# Side-chain replacements in a nanobody against a Crenobacter protein

The target is a pyridoxamine 5'-phosphate oxidase family protein from Crenobacter sp. SG2303.

Target sequence: MTTQELYEFIDRHDHAVLASVTPLHTPEAALVGIAVTPELELVFDTSKNSRKYPNIRQNDQVALVIGWVNETTVQYEGEVWEPSAEMVGRYKDVYFAKFPNGRKRESWPDIAYLVVTPKWIRYSDFNHDPAQIVELRLGK

Starting nanobody, numbered sequentially along the chain: EVQLQASGGGLVQAGGSLRLSCAASRSLSEIFYTGWYRQAPGKQRELVASIFNTGRTNYPDSVKGRFAISRDNAENTVYLQMNSLKPEDTAVYYCNTIDLDLQEFWGQGTQVTVSS

Computed backbone of the complex, before any changes:
Amino acid sequence: MTTQELYEFIDRHDHAVLASVTPLHTPEAALVGIAVTPELELVFDTSKNSRKYPNIRQNDQVALVIGWVNETTVQYEGEVWEPSAEMVGRYKDVYFAKFPNGRKRESWPDIAYLVVTPKWIRYSDFNHDPAQIVELRLGK
Amino acid sequence: EVQLQASGGGLVQAGGSLRLSCAASRSLSEIFYTGWYRQAPGKQRELVASIFNTGRTNYPDSVKGRFAISRDNAENTVYLQMNSLKPEDTAVYYCNTIDLDLQEFWGQGTQVTVSS
């Protein structure tokens, strides 16, 4: 599997399940629309009133599952950050290229655009025996 | 397959600078990602700088503004410039790469010691 093939796998999926951690060290999961950069960063929007937003603000560690059909999946661990005004435009361009209808939410007063920097990624294809596993460490 | 040679460590006074080098045995055009990591005794390894083949860089807050990662394609070398060094930066520093086929390689460590 090449870097381009991994990028294309992630890019083909509109959604991921995102796990975040509360101040009480408990997990919470939510569905998020995702876009991916060539560096395998993820971009999603969320409301500042969502449960995930305060979780991420006090603990930037997140895990995601991307894909669950055809015995193929990506497990993704990373650090969430909110881009500065100078940086956010690049990430908005990536997000809106994938989700043009997401522009309706851009003017919402509580909208946030968040980026996940990958620390660890595993691709698994269970159509093989043994399963095809590819693993990247980008910060662990 | 890819061999990485990390060098440039040493003893330096607090406030000083060092430049670490990670020389690759193959062209950097075949490298997707390079990371510099450090590990102090009894601590977990941590990332201190990374660079992608696109030029995108990342730094943790503990070193942001003090450390700078760069690529030199002519020398097949990735550099870590470390400025304003603190005793807390004392560690063994490692480089790693991920190539375009998602293969991971690690260099041997180089010791950095920052005296107060």
């Amino acid at each position: 599997m090449t870097t381009q093939e991994l990028y294309e796998f992630i890019d083909r999926h509109d959604h991921a399940v995102l796990a975040s951690v509360t101040p009480l060290h408990t997990p919470e999961a939510a569905l998020v629309g995702i876009a991916v950069t060539p560096e395998l960063e993820l971009v999603f929007d969320t409301s500042k009133n969502s449960r995930k937003y305060p979780n991420i603000r006090q603990n930037d560690q997140v895990a995601l599952v991307i894909g669950w059909v055809n015995e193929t999946t990506v497990q993704y661990e990373g650090e969430v950050w909110e881009p500065s005004a100078e940086m956010v435009g690049r990430y908005k361009d990536v997000y809106f290229a994938k989700f043009p209808n997401g522009r309706k939410r851009e003017s919402w007063p509580d909208i946030a655009y968040l980026v996940v920097t990958p620390k660890w990624i595993r691709y698994s294809d269970f159509n093989h025996d043994p399963a095809q596993i590819v693993e990247l460490r980008l910060g662990k | 397959e890819v061999q990485l040679q990390a060098s440039g460590g040493g003893l330096v006074q607090a406030g000083g600078s060092l430049r670490l080098s990670c020389a690759a045995s193959r062209s950097l055009s075949e490298i997707f990602y390079t990371g510099w990591y450090r590990q102090a005794p009894g601590k977990q390894r941590e990332l201190v700088a990374s660079i992608f083949n696109t030029g995108r860089t990342n730094y943790p807050d503990s070193v942001k503004g003090r450390f700078a990662i760069s690529r030199d394609n002519a020398e097949n070398t990735v550099y870590l410039q470390m400025n304003s060094l603190k005793p807390e930066d004392t560690a063994v520093y490692y480089c790693n790469t991920i190539d375009l086929d998602l293969q991971e390689f690690w260099g041997q460590g180089t010791q950095v010691t920052v005296s107060s």

All structures and binding outcomes here are computed predictions, not laboratory measurements.

1. Is the E104W variant expected to bind the target worse than the starting design? Result: yes, it is predicted to bind worse. The binder's Glu104, in the CDR3 loop, only grazes target Arg137, whereas tryptophan rests against it. The added contact does not pay off, perhaps because a bulky aromatic ring suits this polar spot poorly. The starting design remains the template, the best design so far, on which the next variant is built.

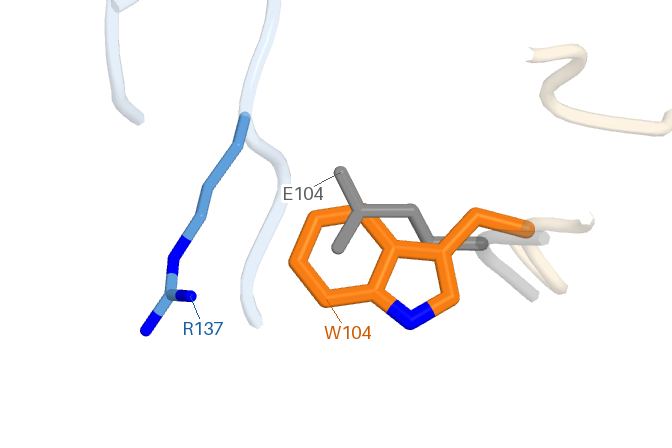
E104W beside target Arg137, with the old side chain in gray, the new one in orange and the target in blue. Only one of the repeated predictions is pictured each time, with dashes for its possible hydrogen bonds; the text goes by what most predictions agree on, which may be fewer bonds.

2. Is Y33F+L102I+E104S predicted to improve on the template? Result: no, it is a large step backward in predicted binding. In the template, CDR1's Tyr33 lies against target Leu138 and hydrogen-bonds to its backbone, while CDR3's Leu102 nestles among target Met1, Thr2, Thr3, Leu6, Val134 and Leu136. The variant has no reliable modelled pose. Losing the tyrosine hydroxyl may matter, but its effect cannot be separated from the other replacements.

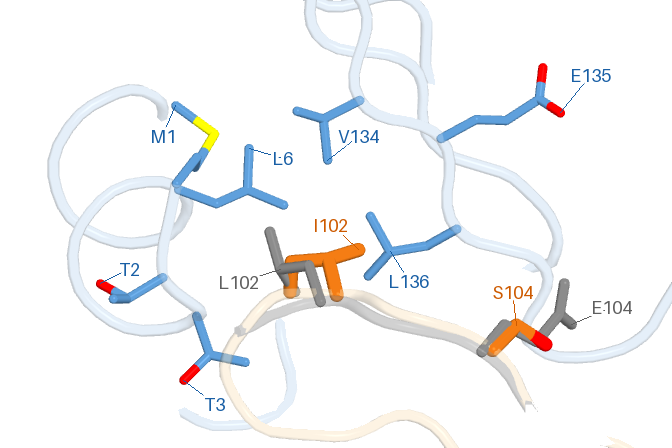
L102I and E104S laid onto the template's pose, with target residues including Met1, Thr3, Leu6, Val134 and Leu136.

3. True or false: L100G strengthens predicted binding to the target? Result: false; computed binding gets much weaker. The binder's Leu100, in CDR3, makes a backbone-to-backbone hydrogen bond with target Thr3. Glycine keeps that bond, but nearby binder Leu102 loses contact with target Leu6. Glycine allows far more backbone freedom than other residues, so a looser loop is a plausible cause.

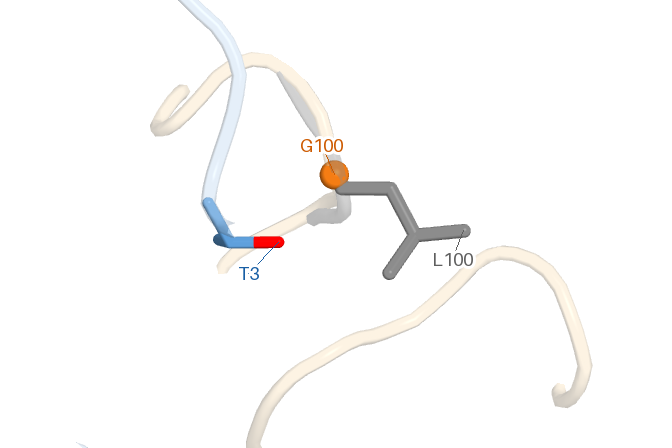
L100G beside target Thr3.

4. Does F32S improve complementarity at the modelled interface? Result: no, predicted binding worsens sharply. The binder's Phe32, in CDR1, sets its ring against target Thr3, Glu39 and Leu40. With serine there, the nanobody cannot be placed with confidence. A small polar side chain probably cannot cover the surface that the ring does.

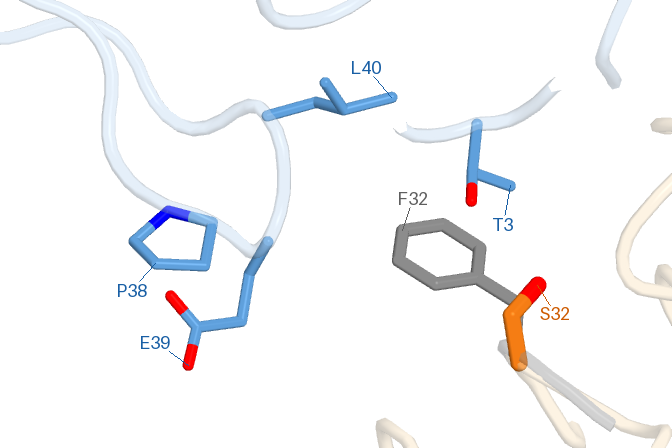
F32S laid onto the template's pose, with target Thr3, Pro38, Glu39 and Leu40.

5. Which better describes the L100K+L102I variant: a stronger predicted binder than the template, or a weaker one? Result: a stronger predicted binder. Lys100 preserves the binder's backbone hydrogen bond to target Thr3, and Ile102 touches the same target residues as leucine did. The contacts therefore do not explain the gain. Isoleucine's branching may fit this largely hydrophobic patch better, but neither replacement is tested alone. This variant becomes the template.

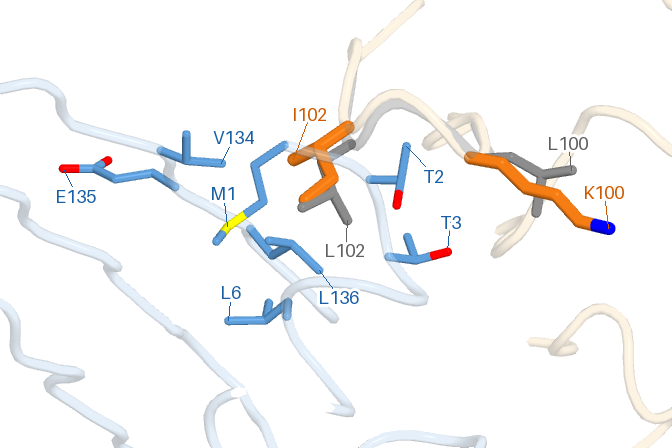
L100K and L102I, with target residues including Met1, Thr2, Thr3, Leu6, Val134 and Leu136.

6. Is the D99T+K100L+E104Q variant expected to bind worse than the template? Result: no, it is predicted to bind better. In CDR3, Thr99 brushes target Thr3 as aspartate did, and the restored Leu100 keeps the backbone bond. Gln104, whose amide can donate a hydrogen bond where glutamate cannot, now bonds to the backbone of target Arg137. Elsewhere, binder Phe52 gains contact with target Leu138, and binder Tyr33 loses a hydrogen bond to the backbone of target Gly139. The glutamine bond may contribute, but the credit belongs to the whole set, which carries forward as the template.

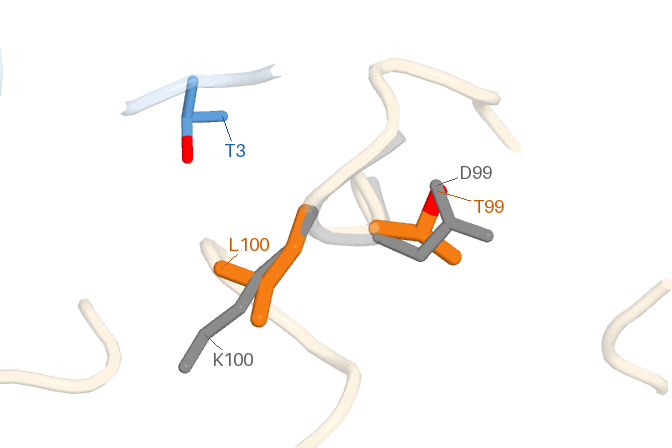
D99T and K100L beside target Thr3.

7. Is R56L predicted to be an improvement on the template? Result: yes, predicted binding improves. The binder's Arg56, in CDR2, touches target Glu39, forms a salt bridge with target Glu41 and hydrogen-bonds to target Tyr91, but it also sits near the target's positively charged Arg90. Leucine gives up those polar bonds and simply lies against both glutamates. Relief of charge repulsion may outweigh what is lost. Leu56 joins the template.

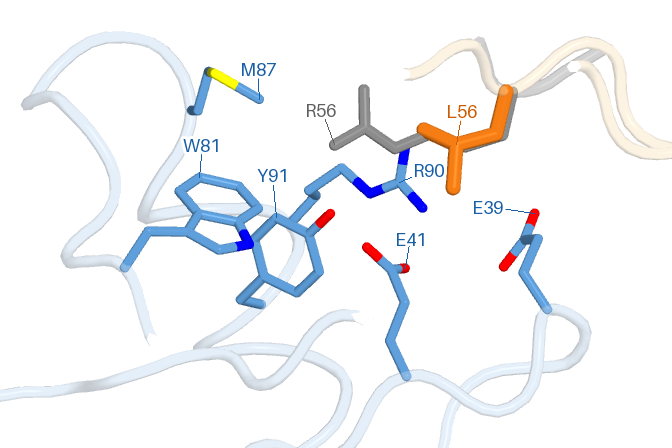
R56L with target Glu39, Glu41, Trp81, Met87, Arg90 and Tyr91.

8. True or false: T54V+T99Q+I102F strengthens modelled binding? Result: false; predicted binding is far weaker. No trustworthy pose emerges, so the clues come from the template. Valine lacks the hydroxyl with which CDR2's Thr54 can hydrogen-bond to target Glu39, and phenylalanine may crowd the patch occupied by binder Ile102. Glutamine lengthens a side chain that scarcely reaches target Thr3. Any of these could contribute.

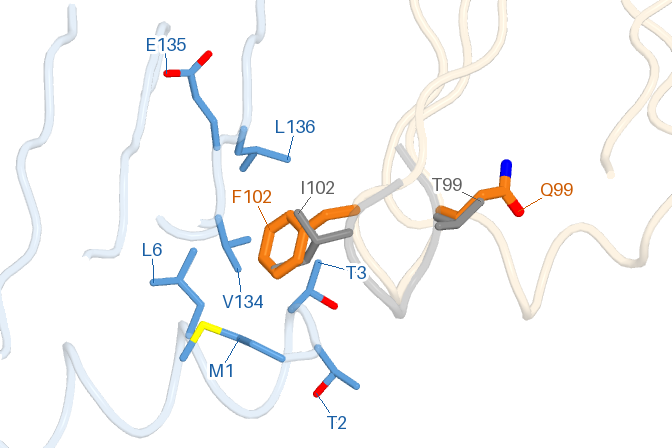
T99Q and I102F, with target residues including Met1, Thr3, Leu6, Val134 and Leu136.

9. Does F52K+L56I give a better modelled fit to the target? Result: no, predicted binding worsens greatly. In the template's CDR2, Phe52 contacts target Glu39 and Leu138, while Leu56 contacts target Glu39 and Glu41. Lysine might seem a natural partner for this acidic area, yet the variant finds no convincing pose. Loss of the aromatic ring is a possible cause, though the reshaped side chain at binder position 56 may share the blame.

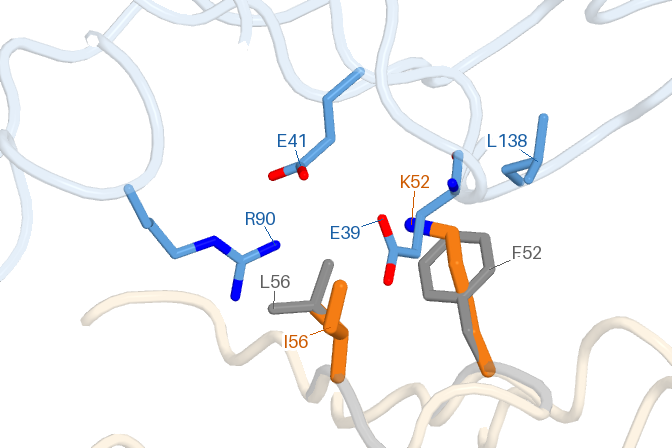
F52K and L56I laid onto the template's pose, with target Glu39, Glu41, Arg90 and Leu138.

10. Is the F52L+T54S variant predicted to be a stronger binder than the template, or a weaker one? Result: a much weaker predicted binder. Both replacements shrink a CDR2 side chain while keeping its broad character, yet the nanobody adopts a different pose. Instead of meeting target Glu39, binder Leu52 touches target Phe99 and binder Ser54 hydrogen-bonds to target Arg105. This suggests that the earlier pose depends on side-chain shape at one or both positions.

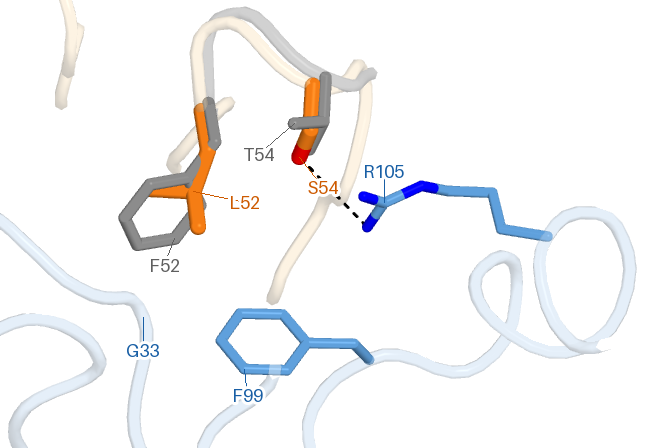
F52L and T54S, with the template laid onto the new pose near target Gly33, Phe99 and Arg105.

11. Is the Y33R variant expected to bind the target worse? Result: yes, far worse by prediction. Like tyrosine, arginine lies against target Leu138 and hydrogen-bonds to its backbone. The losses appear elsewhere: the binder's framework residues Tyr37 and Leu47 no longer rest against target Gly139, and its Leu56 parts from target Glu41. A flexible, charged side chain apparently reproduces the local contacts without seating the whole nanobody in the same way.

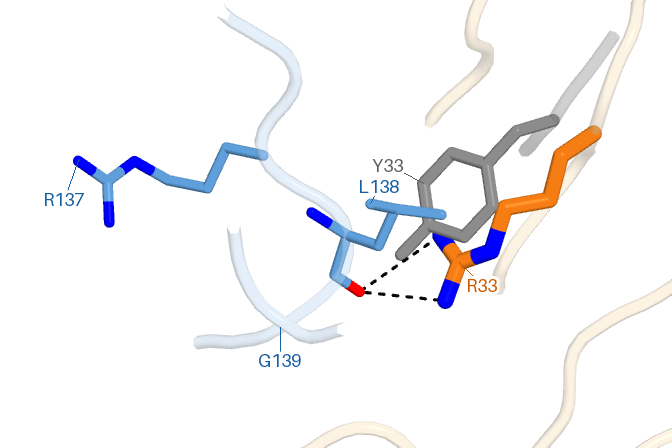
Y33R with target Arg137, Leu138 and Gly139.

12. Is Y33R+F52V+I98L predicted to improve on the template? Result: no, computed binding takes a long step backward. The binder's Tyr33, Phe52 and Ile98 all converge on target Leu138, and Ile98, in CDR3, also touches target Leu136. Replacing them together leaves no dependable pose. Y33R is already costly alone, so the effects of the other two remain unclear.

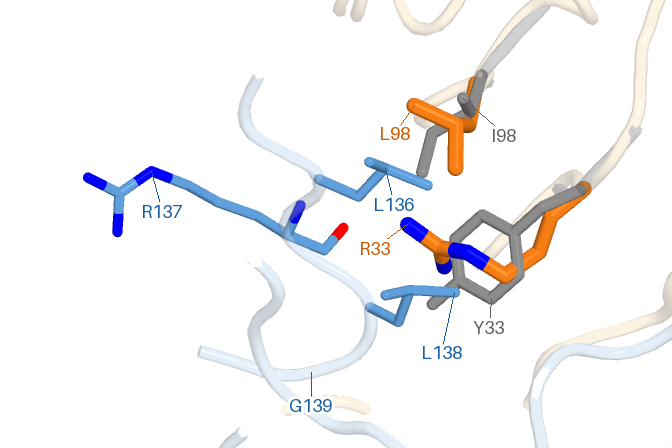
Y33R and I98L laid onto the template's pose, with target Leu136, Arg137, Leu138 and Gly139.

13. True or false: N58R+I102L+Q104D strengthens predicted binding? Result: false; modelled binding gets much weaker. The binder's Asn58, in CDR2, only skims target Thr117, and arginine adds bulk and charge there. In CDR3, leucine returns to position 102, while aspartate removes the amide that can bond to the backbone of target Arg137. The variant's placement is too uncertain to show which change matters.

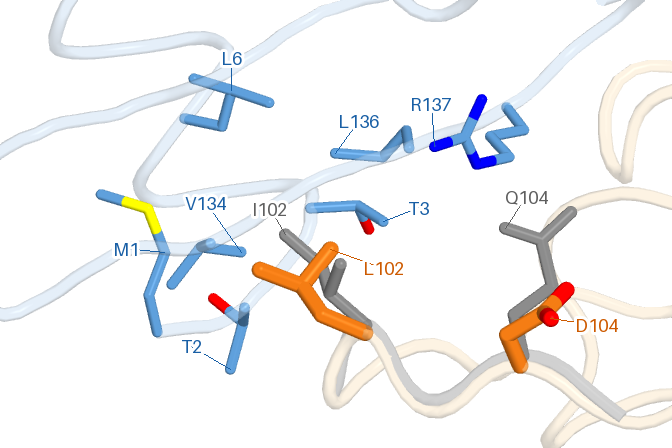
I102L and Q104D laid onto the template's pose, with target residues including Met1, Leu6, Val134, Leu136 and Arg137.

14. Does F32W improve complementarity at the modelled interface? Result: no, predicted binding is essentially unchanged. Tryptophan keeps phenylalanine's contacts with target Thr3, Glu39 and Leu40, reaches target Leu136 and Leu138, and hydrogen-bonds to the backbone of target Pro38. The contacts do not explain why these additions bring no gain. Set beside serine, the outcome suggests that either large ring does the job. The template keeps Phe32.

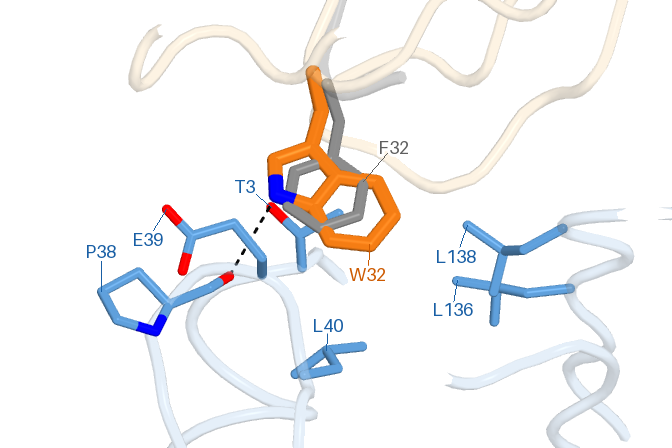
F32W with target Thr3, Pro38, Glu39, Leu40, Leu136 and Leu138.

15. Which better describes Y33W+Q104A: a stronger predicted binder than the template, or a weaker one? Result: a far weaker predicted binder. The template's Tyr33 and Gln104 hydrogen-bond to the target backbone at Leu138 and Arg137, respectively. Tryptophan is larger and lacks the hydroxyl, and alanine's side chain cannot hydrogen-bond. Both links may be lost, although no reliable pose is available to confirm it.

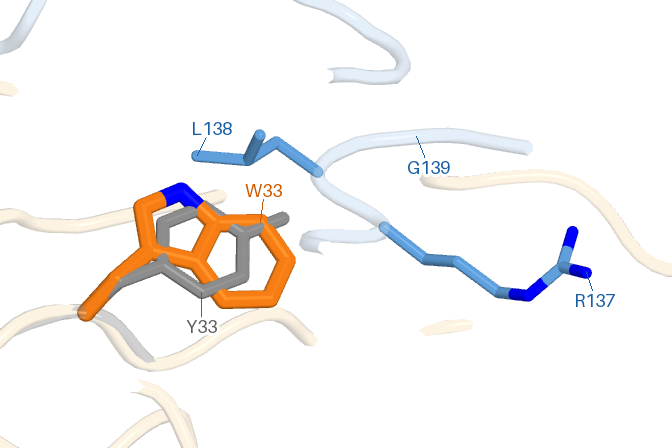
Y33W laid onto the template's pose, with target Arg137, Leu138 and Gly139.

The best design overall is variant 7, which carries R56L+D99T+L102I+E104Q relative to the start. It has a confidently modelled interface and is predicted to bind far better than the starting nanobody.

Final sequence: EVQLQASGGGLVQAGGSLRLSCAASRSLSEIFYTGWYRQAPGKQRELVASIFNTGLTNYPDSVKGRFAISRDNAENTVYLQMNSLKPEDTAVYYCNTITLDIQQFWGQGTQVTVSS

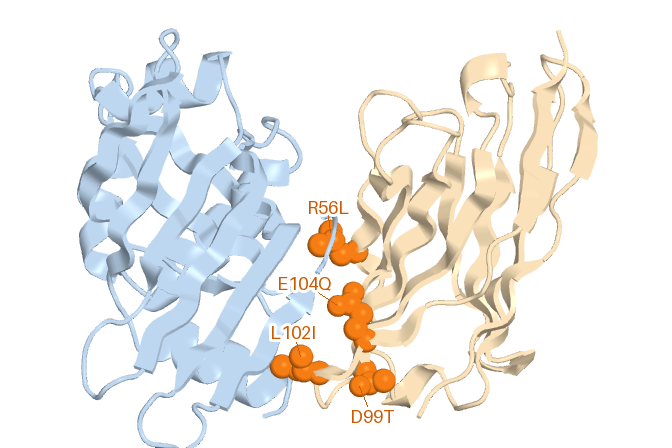
The final complex, with the target in pale blue, the binder in pale orange and the side chains that differ from the start as orange spheres.

What does this target want from a binder? The predictions favor aromatic and branched hydrophobic side chains, supported by hydrogen bonds to the target's backbone. In CDR1, that means phenylalanine or tryptophan at position 32 and tyrosine at 33. Binder Phe52 and Ile98 join Tyr33 around target Leu138, while framework Tyr37 and Leu47 meet target Gly139. In CDR2, Thr54 bonds to target Glu39, and leucine is preferred to arginine at 56, near target Arg90. In CDR3, position 100 bonds through its backbone and accepts leucine or lysine. Ile102 on the hydrophobic patch and Gln104 beside target Arg137 complete the favored loop, though both are supported only in combinations.

The predictions argue against serine at binder position 32, arginine at 33, glycine at 100 and tryptophan at 104. They also disfavor every tested combination that replaces the binder's Tyr33, Phe52 or Thr54, and they give no reason to enlarge a side chain merely to add contacts.